# Reshaping a helical minibinder against a winged helix-turn-helix domain

The surface covered by this binder combines a helix with an exposed hydrophobic face, a cluster of positive charges, and a loop bearing a phenylalanine. It belongs to a winged helix-turn-helix domain-containing protein from Paraburkholderia atlantica. The 64-residue minibinder began with two helices laid across it.

Target sequence: MKIGDLEVVRASRVVLRSGVPVKLSNRAYDLLELLIDANGALVSTKTILTKVWPTTIVEENNIQVHIYALRRMLGQHKHLIQTSFGRGYRLALSVAPDLKNATTHRPGKRSRESNLMGIRTGISP

Starting binder: SPEQDERARNFALRFFKVAREIATRIIRRLQRAGLSEEEVDEADQRLWDAFERRGDVLLEELQQ

The predicted pose of the binder on its target:
């Protein structure tokens, strides 16, 4: 499955960029897969907490750490992860891009190395 | 050093946790001011992008 310039290989639980694995924590990968499985539908905060932390009690704010990691991995495609405030998150999968107007083209952070937060080290609350 | 790396990771976790709390309070005030769901979601995204940019700068400084 492709998302922007990334390929998700479910059988091996890896994300590839141009054939090269991208480092991603298990929590961030579980979150990504959950959003993919929803096929563009909203995934509630409760569902995310239950699925990604099934045996650990964590606060909703911990989701944002992993959303941050996924958005940094997506880079110029980070707009595909969308927040519905107070409800949850969705991955806007492109049959026709959910970028019907140019305002969703907000790539303001490309000049900065952005995988500090746990994509590489597996930071997991 | 390993100790400095751990401090940077702990800072990042705390920073984004607090940032989400602050952003939520701001966005709820906008909701009460009558913005549509689309306007609220766009404002939340723009605010979060600003927090991400600040967090990136601070993490880079901590690792110097």
């Amino acid at each position: 499955m492709k998302i922007g310039d990334l390929e998700v290989v479910r059988a091996s639980r890896v994300v590839l960029r141009s054939g090269v694995p991208v480092k991603l924590s298990n929590r961030a990968y579980d979150l990504l897969e959950l959003l993919i499985d929803a096929n563009g539908a909203l995934v509630s905060t409760k569902t995310i907490l239950t699925k990604v932390w099934p045996t650990t009690i964590v606060e909703e704010n911990n989701i944002q750490v992993h959303i941050y990691a996924l958005r940094r991995m997506l880079g110029q495609h980070k707009h595909l992860i969308q927040t519905s405030f107070g409800r949850g998150y969705r991955l806007a999968l492109s049959v026709a891009p959910d970028l019907k107007n140019a305002t969703t083209h907000r790539p303001g952070k490309r000049s900065r190395e952005s995988n500090l937060m746990g994509i590489r080290t597996g930071i997991s609350p | 050093s390993p100790e400095q790396d751990e401090r940077a990771r702990n800072f990042a976790l705390r920073f984004f946790k607090v940032a989400r709390e602050i952003a939520t309070r701001i966005i709820r005030r906008l909701q009460r001011a009558g913005l549509s769901e689309e306007e609220v979601d766009e404002a939340d995204q723009r605010l979060w992008d600003a927090f991400e940019r600040r967090g990136d700068v601070l993490l880079e400084e901590l690792q110097q």

All structures here were modeled, and every statement about binding is a prediction drawn from those models, not a measurement. Each round changed the best design so far and was compared with it.

## Round 1: Leu13 to Trp and Gln45 to Asp

Leu13, in the binder's first helix, packed against target Val65. Gln45, in the second, grazed target Arg71, Ile81 and Thr83. With both substituted, predicted binding was sharply reduced, and the starting design was kept. No reliable pose emerged. Tryptophan may have been too bulky beside Val65, but this round could not separate the two changes.

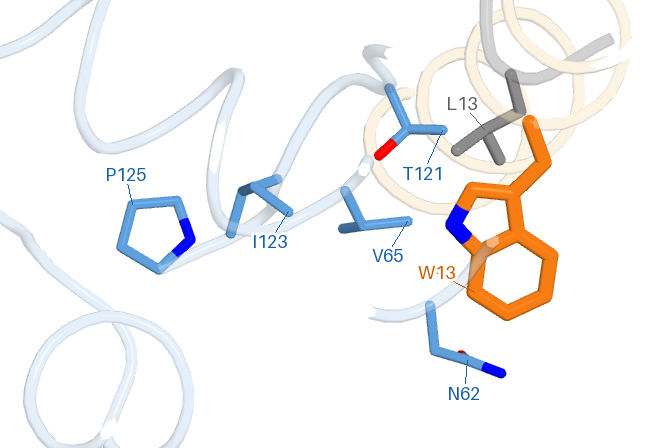
Leu13 to Trp near target Asn62, Val65 and Pro125, with the old side chain gray, the new one orange and target residues blue. Throughout, dashed lines are the polar contacts of just the one model drawn; a bond that most other predictions lack is treated as absent in the text.

## Round 2: Gln45 to Asp

Here Gln45, with its light contacts to target Arg71, Ile81 and Thr83, was substituted alone. Computed binding went down, though less than in round 1, suggesting that Trp13 had added to that loss. The pose was again uncertain. Aspartate is short and favors helices poorly, which may have outweighed any attraction to Arg71.

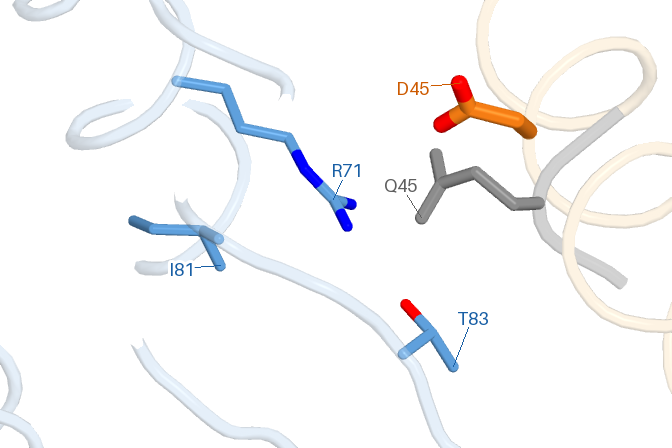
Gln45 to Asp beside target Arg71, Ile81 and Thr83.

## Round 3: Arg46 to Tyr

Arg46, in the binder's second helix, had no lasting contact with the target. Replacing it with tyrosine left predicted binding essentially unchanged, and the substitution was not kept. The ring found no steady partner either. The binder shifted and its Asp49 lost a salt bridge to target Arg71, at no evident cost.

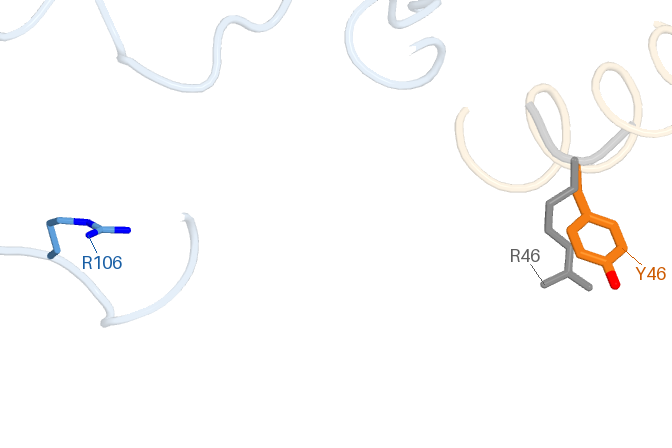
Arg46 to Tyr, shown with target Arg106.

## Round 4: Arg46 to Lys

The same noncontacting arginine became lysine, preserving its charge. Computed binding stayed about level, so the starting design remained. The pose moved, but Lys46 also made no steady contact. Position 46 probably tolerated both replacements because it lay outside the working interface.

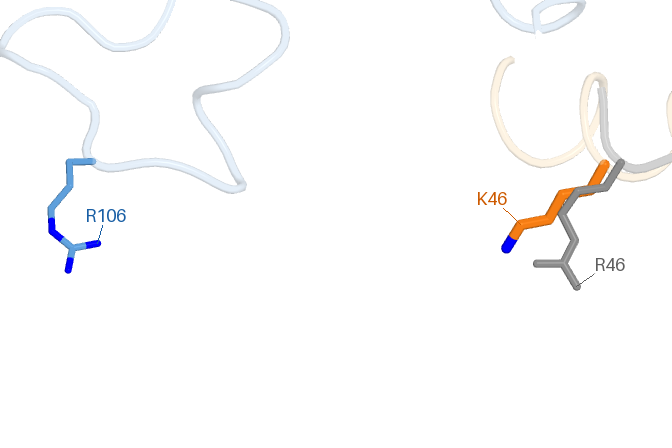
Arg46 to Lys, shown with target Arg106.

## Round 5: Glu37 to Trp

Glu37, early in the binder's second helix, formed a salt bridge with target Arg87. The tryptophan variant was expected to be a much weaker binder and was dropped. It could not be placed on the target with confidence. Losing the charge pair may have loosened this end of the interface, and the large ring may have been hard to accommodate.

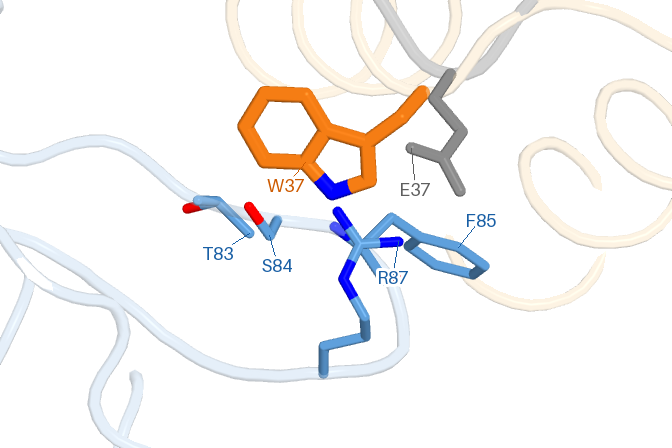
Glu37 to Trp, overlaid on the earlier pose, near target Thr83, Ser84, Phe85 and Arg87.

## Round 6: Gln31 to Val and Glu37 to Leu

Gln31, late in the binder's first helix, rested against target Phe85, while Glu37 paired with target Arg87. Together the substitutions were predicted to impair binding, and neither was kept. The model gave no dependable pose. Valine has less reach than glutamine and leucine cannot form a salt bridge, so either could have contributed.

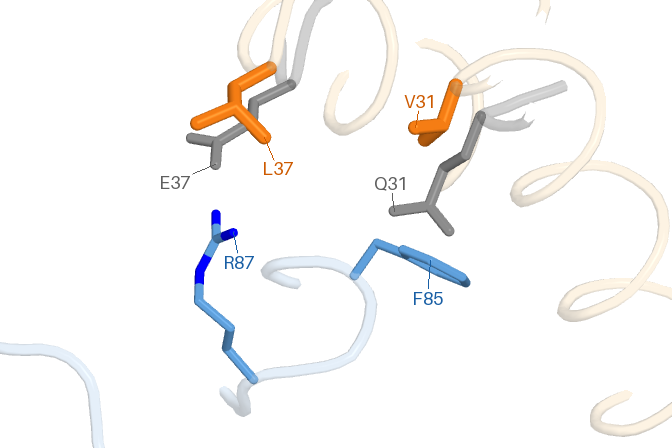
Gln31 to Val and Glu37 to Leu beside target Phe85 and Arg87.

## Round 7: Arg20 to Glu

Midway along the binder's first helix, Arg20 packed against target Asn61 and Gln64. Reversing its charge sent computed binding steeply down, and arginine stayed. The variant had no trustworthy pose. Glutamate is shorter and lacks arginine's hydrogen-bond donors, so it may have fitted poorly against these two amide side chains.

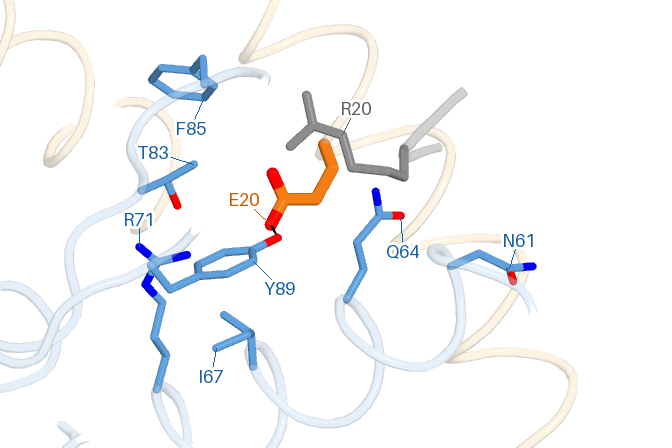
Arg20 to Glu among target residues including Asn61, Gln64 and Phe85.

## Round 8: Leu59 to Ser

Leu59, near the end of the binder's second helix, only brushed target Tyr68. With serine there, the design was expected to be a far weaker binder and was set aside. Its placement was unresolved. So light a contact hardly explained the loss, and leucine may also have been stabilizing the binder's own helices.

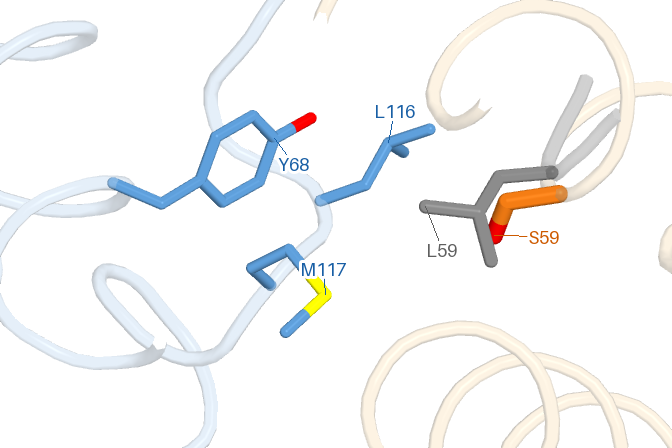
Leu59 to Ser, overlaid on the earlier pose, near target Tyr68, Leu116 and Met117.

## Round 9: Ala12 to Asp and Glu37 to Arg

Ala12, in the binder's first helix, had no steady target contact, and Glu37 held the salt bridge to target Arg87. Predicted binding was reduced for this pair, which was discarded. No convincing pose formed. Arg37 could have repelled Arg87, while Asp12 could have destabilized its helix. Every variant lacking Glu37 had lost ground, although only round 5 changed it alone.

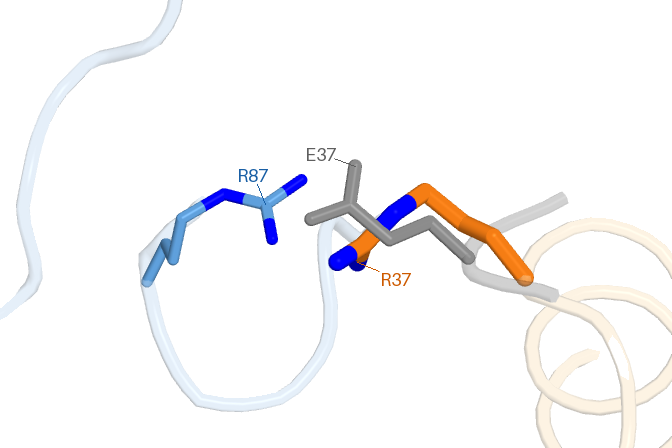
Glu37 to Arg, overlaid on the earlier pose, beside target Arg87.

## Round 10: Glu52 to Tyr

Glu52, in the binder's second helix, lay against target Tyr68 and formed salt bridges with target Arg71 and Lys78. Tyrosine was predicted to impair binding severely and was not adopted. The variant did not settle into a clear pose. A neutral ring presumably could not replace a carboxylate serving two positive charges.

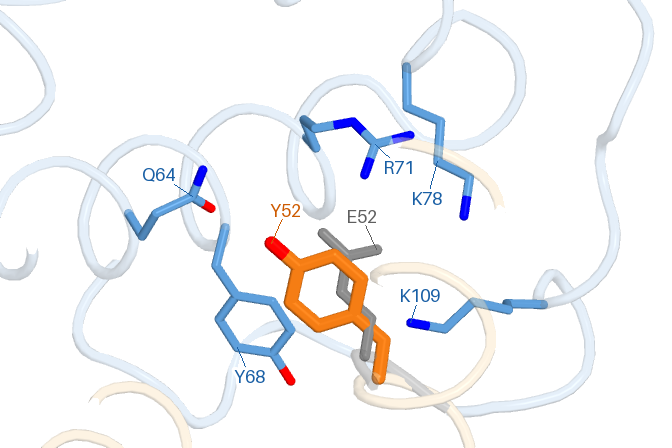
Glu52 to Tyr, overlaid on the earlier pose, near target Gln64, Tyr68, Arg71 and Lys78.

## Round 11: Arg20 to Met

Binder Arg20, lying against target Asn61 and Gln64, was this time exchanged for a flexible, uncharged side chain. Computed binding went down, less steeply than with glutamate, and arginine was retained. The pose remained in doubt. The two results suggested that arginine's length and positive, polar tip both mattered, with a negative charge least suitable.

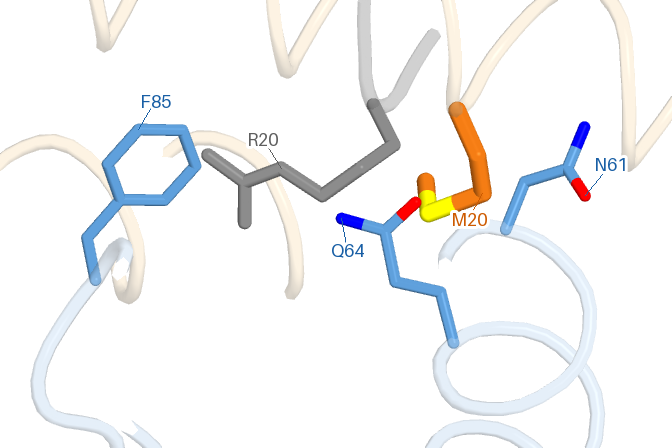
Arg20 to Met near target Asn61, Gln64 and Phe85.

## Round 12: Gln31 to Phe

Gln31 was one of several binder residues surrounding target Phe85. The phenylalanine variant was expected to be a weaker binder, leaving the starting design in place. Without a reliable pose, there was no evidence that the two rings stacked. A rigid ring may have fitted this edge less easily than flexible glutamine.

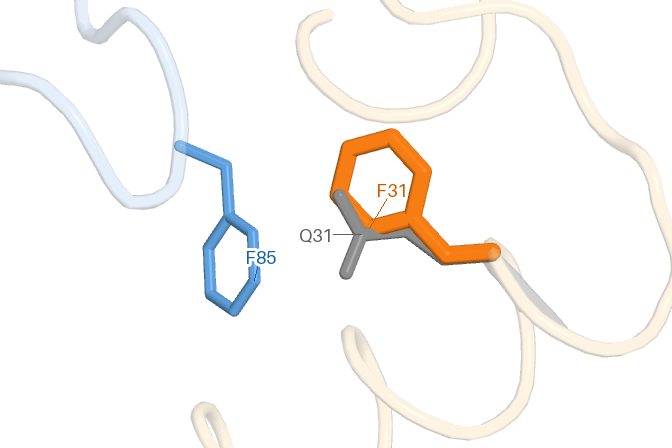
Gln31 to Phe, overlaid on the earlier pose, beside target Phe85.

## Round 13: Arg9 to Phe and Ile27 to Met

Both positions lay in the binder's first helix, where Arg9 had no steady target contact and Ile27 packed against target Phe85. Predicted binding was greatly improved, and this double variant became the best design so far.

Phe9 packed against target Val65 and Pro125, while Met27 maintained the contact with Phe85. The binder shifted, bringing its Phe16 onto Val65 and breaking the salt bridge between its Asp49 and target Arg71. Covering more hydrophobic surface around Val65 was a plausible reason for the gain, but neither substitution was tested alone.

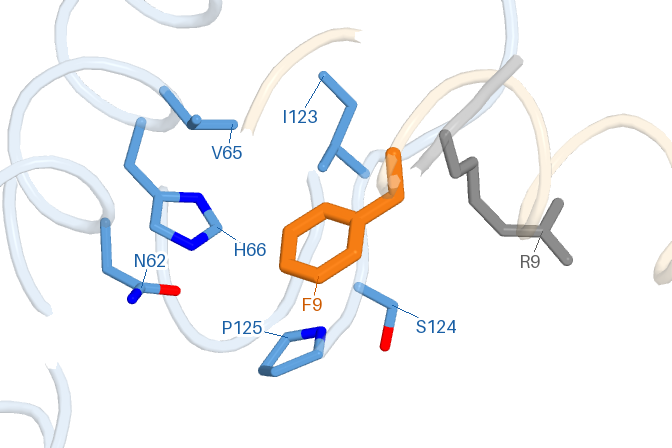
Arg9 to Phe, with the old binder overlaid on the new pose, near target Val65, His66 and Pro125.

## Round 14: Lys17 to Asp and Glu60 to Leu

In the binder's first helix, Lys17 formed a salt bridge with target Glu59 and packed against target Asn61. Glu60, in the second, had no steady partner on the target. Computed binding fell a long way, and neither substitution went forward. Asp17 still touched Asn61 but put a negative charge near Glu59, while Leu60 made no lasting contact. Turning attraction into repulsion was the likelier cause, though an effect of Leu60 could not be excluded.

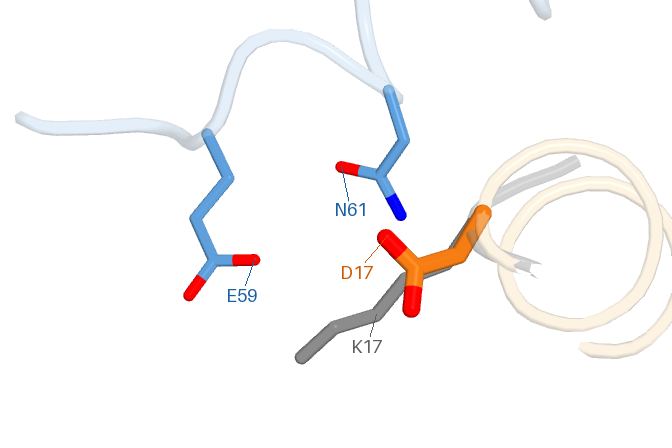
Lys17 to Asp beside target Glu59 and Asn61.

## Round 15: Leu13 to Glu

In the best design so far, binder Leu13 packed against target Asn62 and Val65 and shared a backbone hydrogen bond with target Asn61. Glutamate was predicted to impair binding, so leucine stayed. The hydrogen bond survived, but both packing contacts disappeared. A charged side chain was probably a poor cover for the nonpolar Val65.

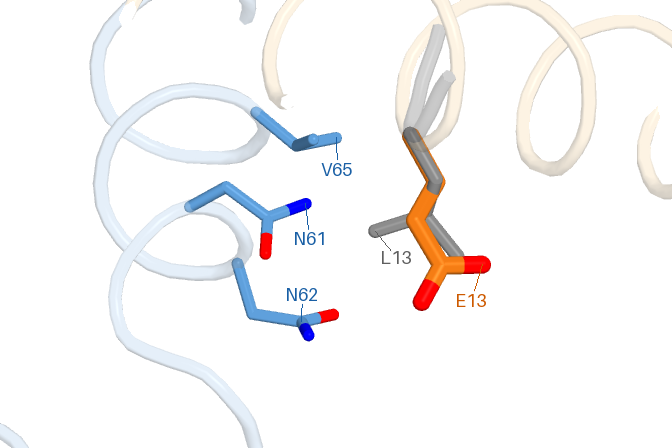
Leu13 to Glu near target Asn61, Asn62 and Val65.

## Round 16: Leu13 to Ala and Phe16 to Gln

Binder Leu13 contacted target Asn61, Asn62 and Val65, and Phe16, one helical turn along, packed against target Val65 and Tyr68. This variant was expected to be a much weaker binder and was abandoned. No credible pose remained. Shrinking one side chain and making the other polar likely removed much of the hydrophobic contact, although their separate costs were unknown.

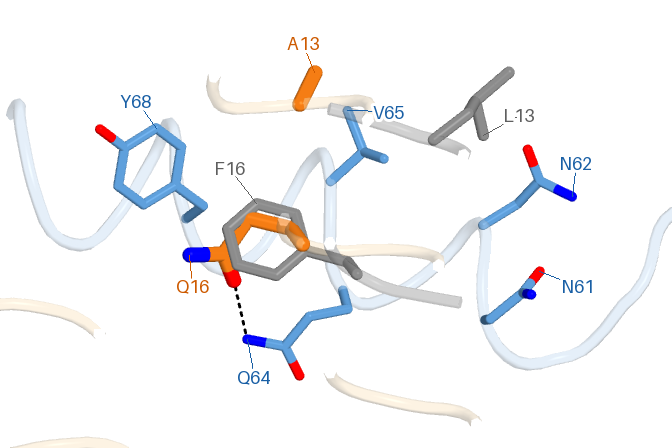
Leu13 to Ala and Phe16 to Gln near target Asn61, Asn62, Gln64, Val65 and Tyr68.

## Round 17: Trp48 to Met

Trp48, in the binder's second helix, packed against target Gln64. With methionine, predicted binding was improved, and the substitution joined Phe9 and Met27 in the best design so far.

Met48 still lay against Gln64, but the pose shifted. Binder Glu21 gained a hydrogen bond to target Asn61, while Leu13 lost its backbone hydrogen bond to that residue, and Ala12 and Phe16 left target Val65. The slimmer side chain may have let the helices seat more comfortably, though this mix of contact changes did not clearly explain the gain.

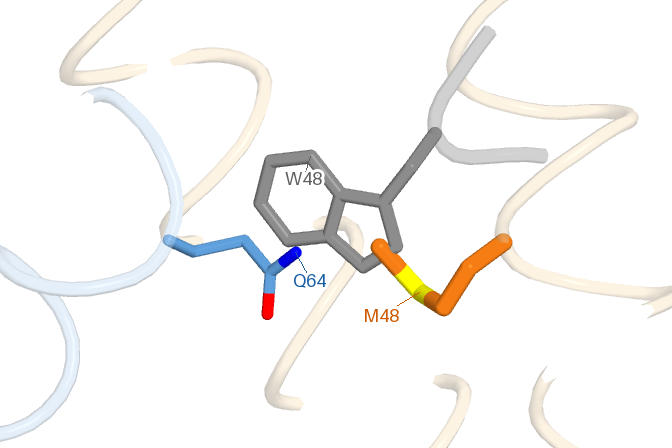
Trp48 to Met beside target Gln64.

## Round 18: Glu52 to Tyr

The substitution from round 10 was made in the updated binder, where Glu52 packed against target Tyr68 and Arg71 and formed salt bridges with Arg71 and Lys78. Computed binding again dropped heavily, and glutamate was kept.

Tyr52 preserved the packing and hydrogen-bonded to target Gln64, but both salt bridges were gone. The binder also moved, pulling its Phe9, Leu13 and Phe16 off target Val65, Asn62 and Gln64, respectively. One hydrogen bond apparently could not make up for those losses.

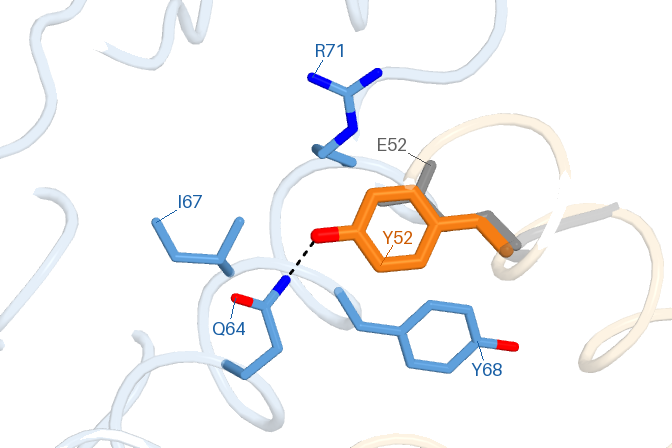
Glu52 to Tyr, with the old binder overlaid on the new pose, near target Gln64, Ile67, Tyr68 and Arg71.

## The final design

The best design overall came from round 17 and carried Arg9 to Phe, Ile27 to Met and Trp48 to Met. Its interface was modeled with confidence, and it was expected to be a much stronger binder than the starting design.

Final binder: SPEQDERAFNFALRFFKVAREIATRIMRRLQRAGLSEEEVDEADQRLMDAFERRGDVLLEELQQ

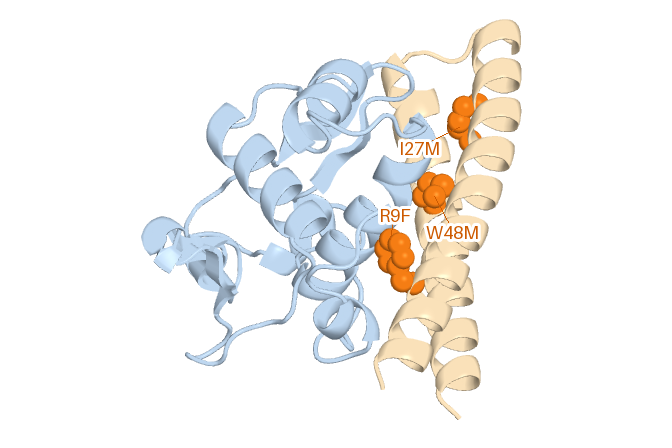
The final complex, with the target pale blue, the binder pale orange and the side chains that differ from the start as orange spheres.

## What this target wants from a binder

The predictions favored hydrophobic side chains along the target helix. Binder Phe9 and Leu13 covered target Val65 and Pro125, while Phe16 and Leu59 lay against Tyr68. Against target Gln64, methionine was preferred to tryptophan at binder position 48, and arginine to glutamate or methionine at position 20.

They also favored complementary charges. Binder Lys17 paired with target Glu59, Asp49 and Glu52 with Arg71 and Lys78, and Asp56 with Arg72. Target Phe85 was enclosed by binder Thr24, Met27, Arg28, Gln31 and Val40, with Asp41 hydrogen-bonding to its backbone. Keeping Glu37 was favored in the starting design, although its salt bridge to target Arg87 was not among the final contacts.

On their own, aromatic replacements at binder positions 31, 37 and 52, acidic ones at 13, 20 and 45, and serine at 59 all reduced predicted binding. Paired substitutions also argued, less directly, against an acid at 17 and against stripping hydrophobic bulk from 13 and 16. Position 46, with no steady target contact, accepted both changes tried without predicted gain or loss.